A minibinder against a Gallibacterium copper homeostasis protein

The starting design is a helical binder of 69 residues that lays its first helix across the strands and loops of a copper homeostasis protein from Gallibacterium, with its third helix touching one edge of the site. All structures and binding changes here are computational predictions, not observations.

Target: MKKLNYLFALLAAGTLIGCQQTTTATDNHAAVVGQYQGTLPCADCEGIKTSLSLNEDKSFNLTSEYLGKKDATFTENGIYTIANQVITLNTPASGEKSYYKITPKGLAVSDEQGTINSGENAADYILQKQ

Starting binder: DDEKFFRKIKFEAFILRKRIRHYIRRLRRLGGSDEIEEFFQQFLEDSGGGDFYINLQIIKKLEKYLKKR

Predicted structure:
């Protein structure tokens, strides 16, 4: 099942070249394609300026800049998937997974089950679509 | 409110774990050391992963090693 999904995804990426984009395609991930930014809380720095690009080919680029720290900008790349309104970022180089819940206000940092910080500081954990 | 405080610590601990992983990867690319490999091993063995104060102490130590590079 997963290996078949990889093959299907590769074929879909191939069609990107042979066709203009049809934003009306049946692929539900089109709604999340775009760029997102936010400054996440940092316990010992001024914040984490976070930029996340979700691309049409299901790749992502994530940049984390730890404000107030020297030479502390980090980039991750990989493939994202979507299930149950949760985006999973897979970083093959580390095997690390990160989770973001899709909400009306943007992408909220979450656990694997989509649990978010819903208290008074909830907005601090959201990457807004640009 | 104790629940609000613990919820904040939970999500900041998730963020701190990603930061630790970033620092360990950079230090390993810069040549590594027995101390860096020990921190990496300890980090992998922390099945709880969410202890905010331990993760913060780990970050401060990793930053010292990064400054020496």
């Amino acid at each position: 099942m997963k290996k078949l999904n990889y093959l299907f995804a590769l074929l879909a990426a191939g069609t990107l070249i042979g066709c203009q984009q049809t934003t009306t395609a049946t692929d539900n991930h089109a709604a999340v394609v775009g760029q997102y930014q936010g400054t996440l809380p940092c316990a010992d720095c001024e914040g984490i300026k976070t930029s996340l690009s979700l691309n049409e080919d299901k790749s992502f680029n994530l940049t984390s800049e730890y404000l107030g720290k020297k030479d502390a900008t980090f980039t991750e790349n990989g493939i994202y998937t979507i299930a149950n309104q949760v985006i999973t970022l897979n970083t093959p180089a580390s095997g690390e997974k990160s989770y973001y819940k899709i909400t009306p206000k943007g992408l909220a940092v979450s656990d694997e089950q989509g649990t978010i910080n819903s208290g008074e500081n909830a907005a601090d954990y959201i990457l807004q679509k640009q | 409110d104790d629940e609000k405080f613990f919820r904040k610590i939970k999500f900041e601990a998730f963020i701190l774990r990603k930061r630790i992983r970033h620092y360990i990867r950079r230090l390993r690319r810069l040549g590594g050391s027995d101390e860096i490999e020990e921190f990496f091993q300890q980090f992998l063995e922390d099945s709880g992963g969410g202890d905010f104060y331990i993760n913060l102490q780990i970050i401060k130590k990793l930053e010292k090693y990064l400054k020496k590079r």

Early in the first helix, binder F11 rests against target T115, I116, N117 and Y125. In the middle, binder K18, R19 and R21 pair with target acids among D44, E76 and E96, while binder H22 hydrogen bonds to target Y66 and E76. Further along, binder R26 reaches the target backbone at D71 and T73. From the third helix, binder F52 and L56 lean on target A43 and D44. Every replacement below is in the binder, and each variant is made from the incumbent, the best design so far.

Combining E12->L, R19->K and H22->F likely makes a looser binder than the starting design. No reliable pose emerges, so any explanation is inference. Phenylalanine cannot make H22's hydrogen bonds to target Y66 and E76, and lysine may reach target D44 less well than arginine.

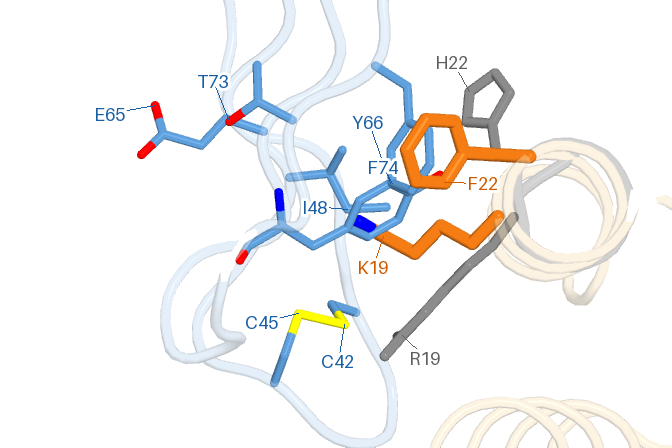
R19->K and H22->F laid onto the earlier pose near target C42, Y66 and F74, with old side chains gray, new ones orange and target residues blue. In every panel, a dashed line is a polar contact in that particular model; the text goes by what most predictions agree on, which may be fewer bonds.

In terms of predicted binding, F11->L with F52->R and L56->H is a step backward. The complex is too uncertain to read. Leucine offers the target's T115 to N117 loop less surface than phenylalanine, and the third helix trades hydrophobic contacts at target A43 and D44 for polar side chains.

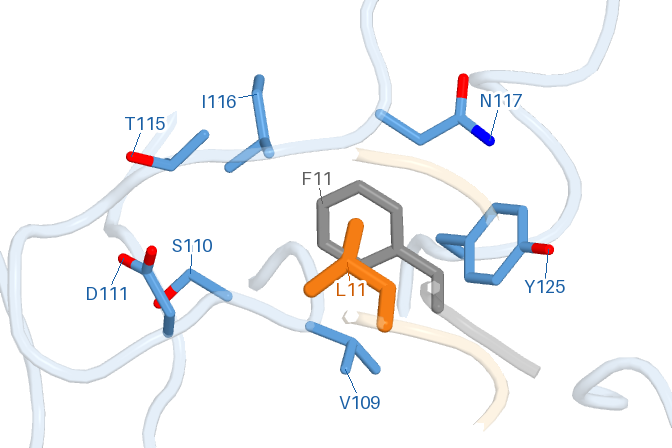
F11->L beside target T115, I116, N117 and Y125.

For R19->Q, R26->L and I59->L, the takeaway is that predicted binding improves. Binder R19 paired with target D44 but sat close to the positive target K69. Glutamine hydrogen bonds to D44 and still lies against target Y66, plausibly without that repulsion. Binder L26 gives up backbone hydrogen bonds but covers target D71 and F74, and L59, in the third helix, settles against target D44. The contributions cannot be separated, and all three carry forward in the new incumbent.

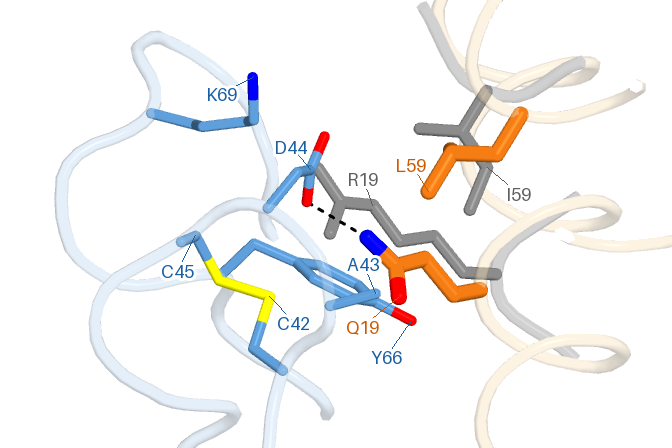
R19->Q and I59->L near target D44, Y66 and K69.

The variant with Q19->M, R21->Y and R25->K is expected to bind the target much worse. It finds no convincing placement. Methionine cannot replace Q19's hydrogen bond to target D44, and tyrosine cannot form R21's salt bridge with target E96. Lysine is a milder change over target F74.

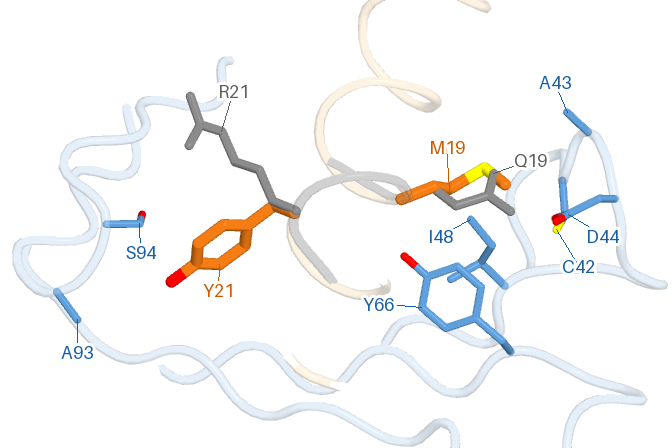
Q19->M and R21->Y with target D44, Y66, A93 and S94.

With F11->W, R29->H and L30->R, the binder is predicted to bind about as before. Tryptophan keeps the ring contact with target T115, I116 and N117. Histidine loses R29's hold on target F74 and the backbone of D71 and T73, while binder R30, where leucine only grazed the target, hydrogen bonds to the backbone of target K70. Gain and loss may cancel, and the incumbent stays.

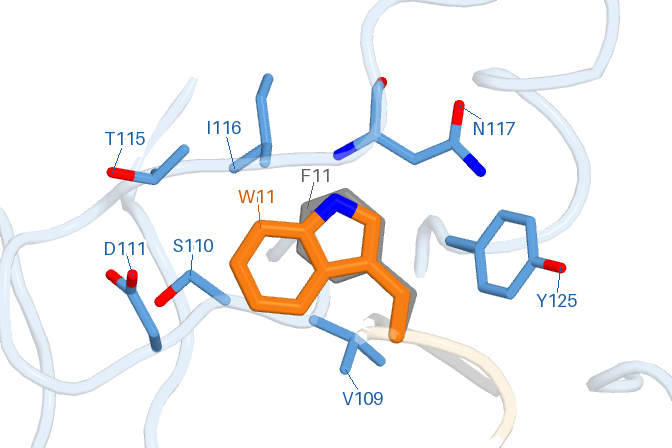
F11->W against target D111, T115, I116 and N117.

Together, R21->K, H22->P and Y23->M likely make a far looser binder. The model cannot dock it with confidence. Proline tends to disrupt a helix, here just where H22 meets target Y66, E76 and F74. Methionine also removes the hydrogen bond that binder Y23 makes to target D44 in the incumbent.

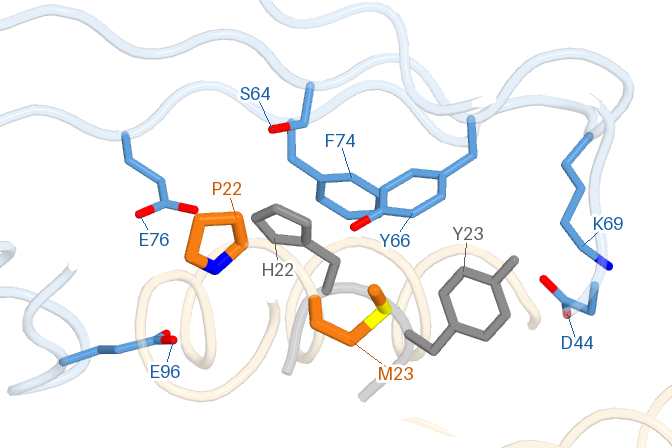
H22->P and Y23->M laid onto the earlier pose near target D44, Y66 and F74.

F11->Q with Y23->E and R29->V is a large step backward in computed binding. No trustworthy pose remains. Glutamine takes the ring away from the target's T115 to N117 loop, glutamate would put a negative charge beside target D44, and valine cannot hydrogen bond to the target backbone as R29 does.

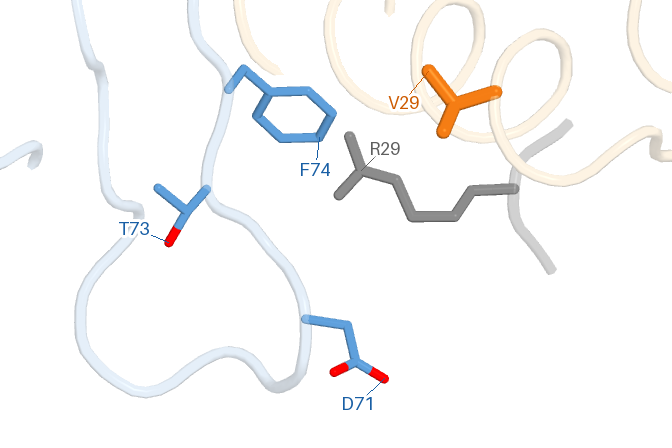
R29->V laid onto the earlier pose beside target D71, T73 and F74.

For L16->W, H22->L and E63->R, predicted binding deteriorates sharply. The placement is unresolved. Leucine removes H22's hydrogen bonds to target Y66 and E76, and tryptophan adds bulk where L16 only brushes target A43. Arginine should ease the like-charge encounter between binder E63 and target D44, but any benefit is hidden.

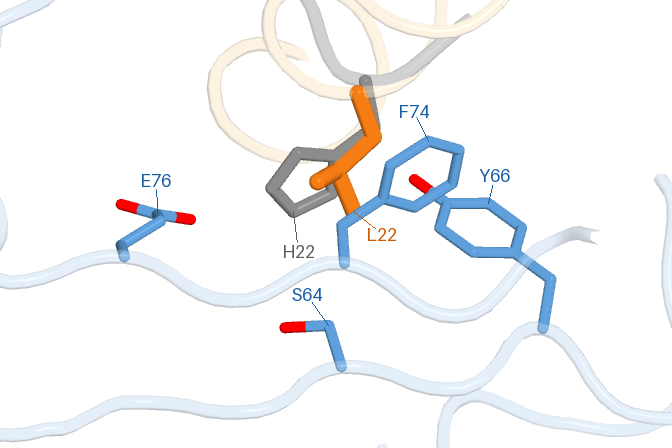
H22->L among target S64, Y66, F74 and E76.

The K4->R, K10->Y and Q19->Y variant is modelled as binding much worse. It yields no dependable complex. Binder K4 has no lasting contact to lose, but K10 has a salt bridge with target D111, and tyrosine may be too large for Q19's place between target D44 and Y66.

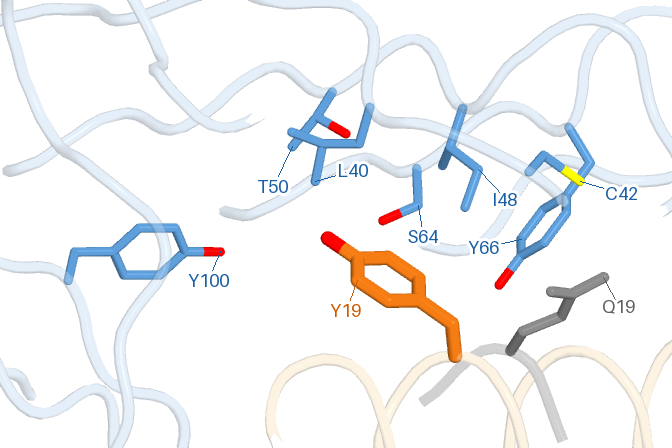
Q19->Y near target C42, I48, S64 and Y66.

With F11->M, Y23->H and R29->Y, the binder may well bind far less avidly. Its position cannot be pinned down. Methionine lacks the flat face that F11 presents to the target loop, histidine may fall short of target D44, and tyrosine is a poor substitute for arginine against the backbone of target D71 and T73.

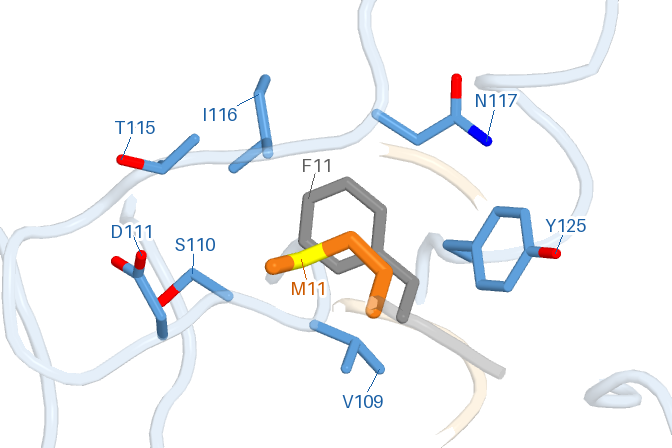
F11->M beside target S110, T115, I116 and N117.

Y23->H, L26->E and E63->L together likely loosen binding greatly. Again there is no pose to trust. Glutamate would bring charge to where L26 covers target F74 and the acidic D71, and the tyrosine bond to target D44 is gone. Removing binder E63's charge does not rescue the combination.

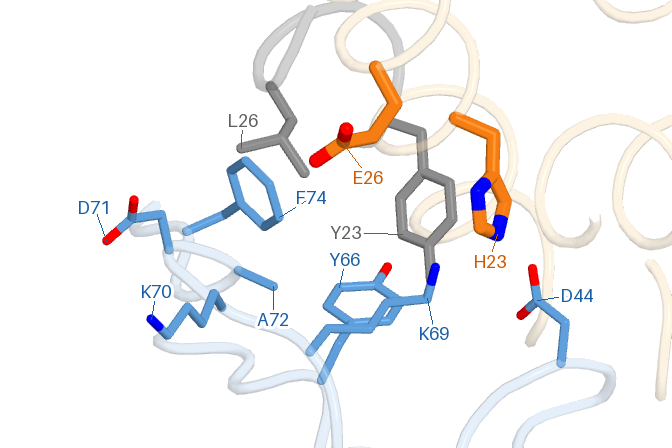
Y23->H and L26->E near target D44, Y66, D71 and F74.

In predicted binding, E12->Y with H22->G and L30->Y is a large step backward. The model offers no firm arrangement. Binder E12 and L30 are only marginal contacts, so suspicion falls on glycine, which favors helix poorly and leaves nothing to meet target Y66 and F74.

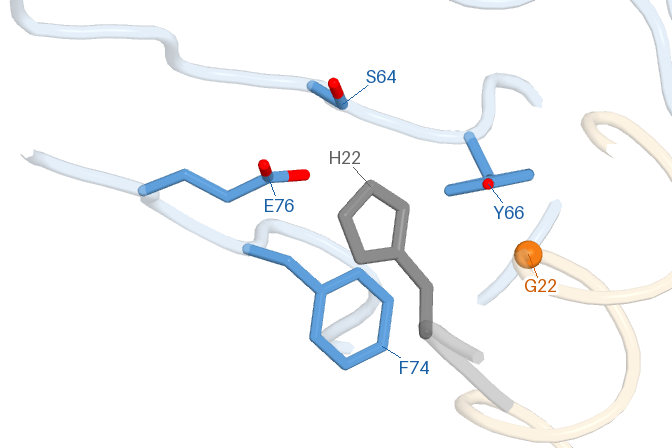
H22->G facing target Y66, F74 and E76.

For K8->Q, F14->Y and L30->R, predicted binding improves greatly. Binder K8 had no stable contact, whereas glutamine hydrogen bonds to target N117 and Y125. The ring at binder position 14 moves from target S110 and D111 to V109, and R30 again reaches the backbone of target K70. The new polar contacts at both ends of the helix may anchor it, even though binder H22 loses its bond to target E76. This becomes the incumbent.

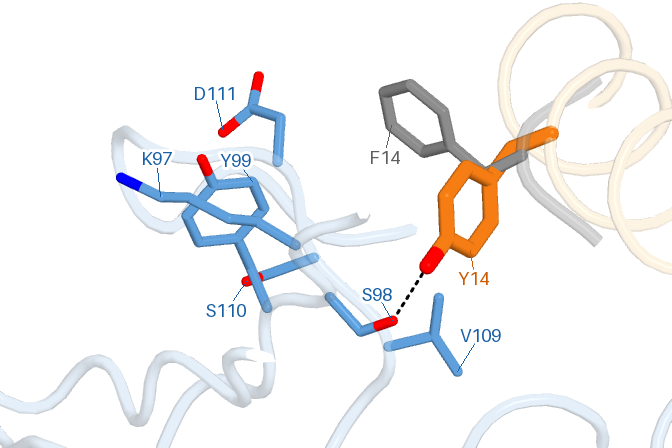
F14->Y near target Y99, V109, S110 and D111.

The variant carrying E12->F, R21->K and R25->K is expected to bind better. The local contacts do not explain why: binder F12 only skims target N117 and Y125, K21 touches target E96 without the former salt bridge, and K25 lies on target F74 as arginine did. The gain may be indirect, since binder Q8 now bonds to the backbone of target I116 and S118. All three are kept. Each lysine appeared earlier in a losing variant, which shows how little a combined result says about one replacement.

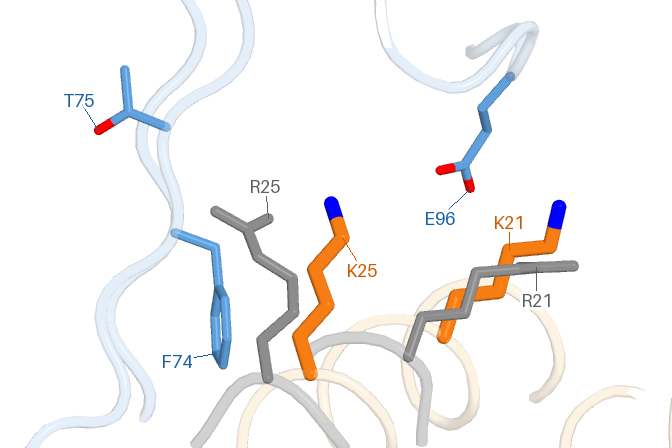
R25->K and R21->K beside target F74, T75 and E96.

With Q19->E, K25->E and E63->F, the binder may well bind much less avidly. Binder E19 abandons target D44 and Y66 for C42, A43 and I48, and binder Y23 also loses its bond to D44. Repulsion between the acids is a plausible cause. Binder E25 and F63 still touch target F74 and D44 respectively, though binder L26 slips off F74.

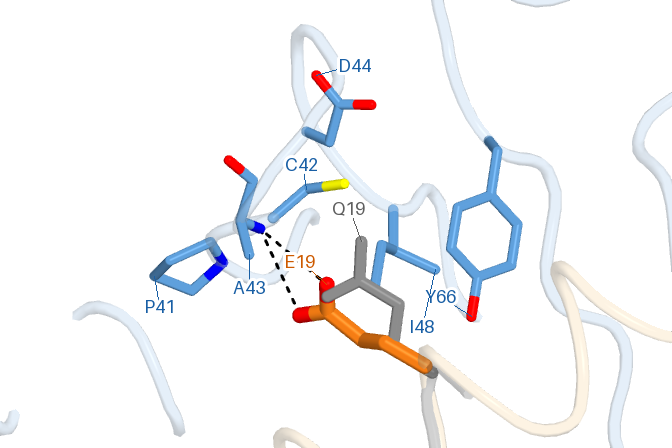
Q19->E near target C42, A43, D44 and I48.

Y14->N, Q19->I and L26->Q likely make a far looser binder. No credible pose is found. In the incumbent, binder Y14 lies against target Y99, S110 and D111 and hydrogen bonds to the Y99 backbone, a reach asparagine probably lacks. Isoleucine cannot hydrogen bond to target D44, and glutamine is a more polar cover for target A72 and F74.

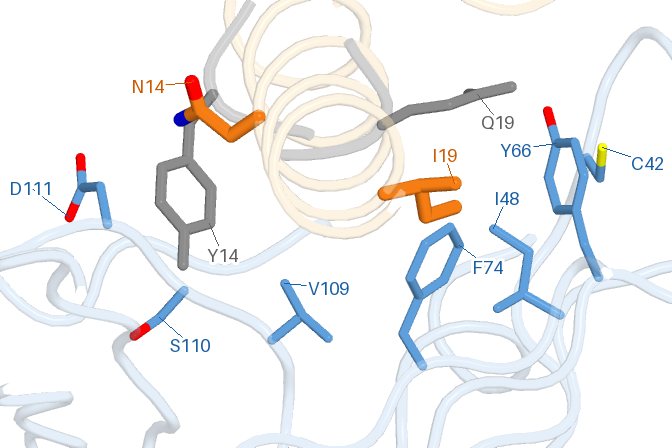
Y14->N and Q19->I with target Y66, V109, S110 and D111.

K4->Y with H22->P and Y23->L is a large step backward in modelled binding. The binder shifts. Its P22 and L23 still touch target Y66, but the hydrogen bonds to target Y66 and D44 vanish. Binder Y4 meets target S118 and K10 finds new partners, while Q8 loses contacts along target I116 to S118. Packing alone seems not to replace those polar bonds, and proline may also distort the helix.

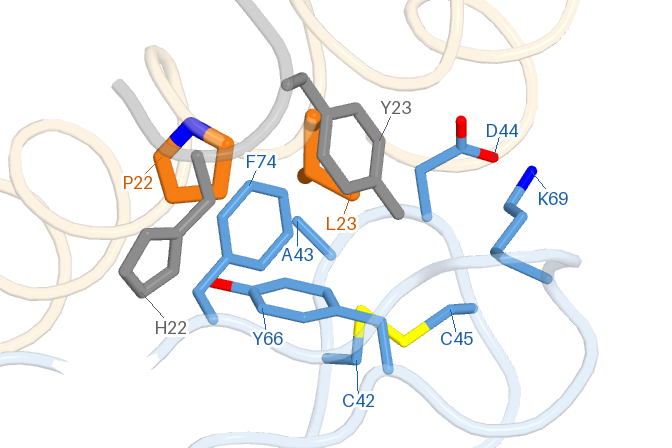
Y23->L and H22->P near target D44, Y66, K69 and F74.

For F11->Y, Y14->F and L26->W, predicted binding deteriorates sharply. The pose moves here too. Binder Y11 gains a bond to the backbone of target I116 but leaves V109, S110 and T115. Binder F14 lacks the hydroxyl to bond to target Y99, and W26 leaves target F74 for K69 and K70. Binder Q8 also loses backbone bonds, so the changed rings may be pushing the helix out of position.

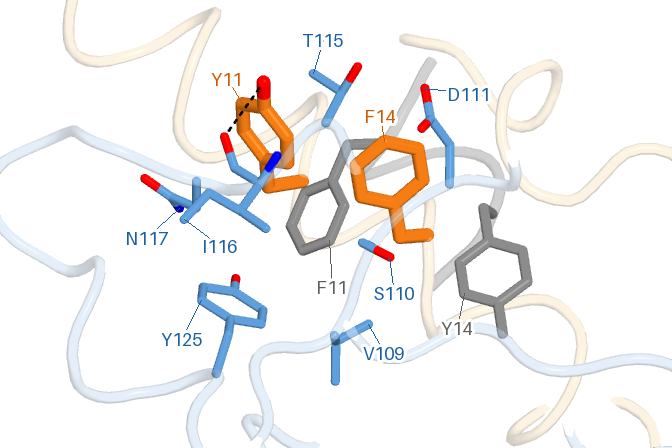
F11->Y and Y14->F among target V109, D111, I116 and Y125.

The best design overall carries K8->Q, E12->F, F14->Y, R19->Q, R21->K, R25->K, R26->L, L30->R and I59->L. It has a confidently modelled interface and is predicted to bind far better than the starting design.

Final binder: DDEKFFRQIKFFAYILRKQIKHYIKLLRRRGGSDEIEEFFQQFLEDSGGGDFYINLQILKKLEKYLKKR

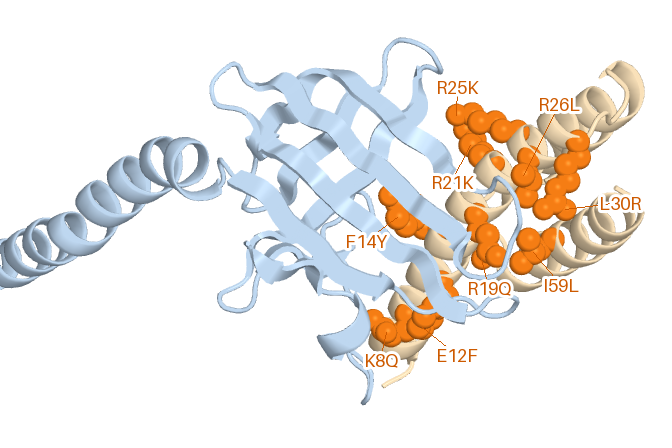
The final complex, with the target pale blue, the binder pale orange and side chains that differ from the start as orange spheres.

The predictions favor an unbroken first helix with aromatic packing and well-placed hydrogen bonds, although no replacement was tested alone. At one end, they favor binder Q8 against target I116 to S118, phenylalanine at binder position 11 (tryptophan appears tolerated), and Y14 reaching the target Y99 backbone. In the middle, binder K18 pairs with target E96, while neutral hydrogen bonders, Q19, H22 and Y23, serve target D44 and Y66. At the other end, binder K25 and L26 cover target F74, and R29 and R30 bond to the target backbone between K70 and T73.

The predictions disfavor non-aromatic side chains at binder position 11, acids facing target D44 from positions 19 or 23, and acidic, polar or oversized substitutes for L26. Every variant that replaces binder H22 or Y23, or exchanges Q19 for something else, is predicted to bind worse, so those side chains are the ones to preserve, with proline and glycine kept out of the helix.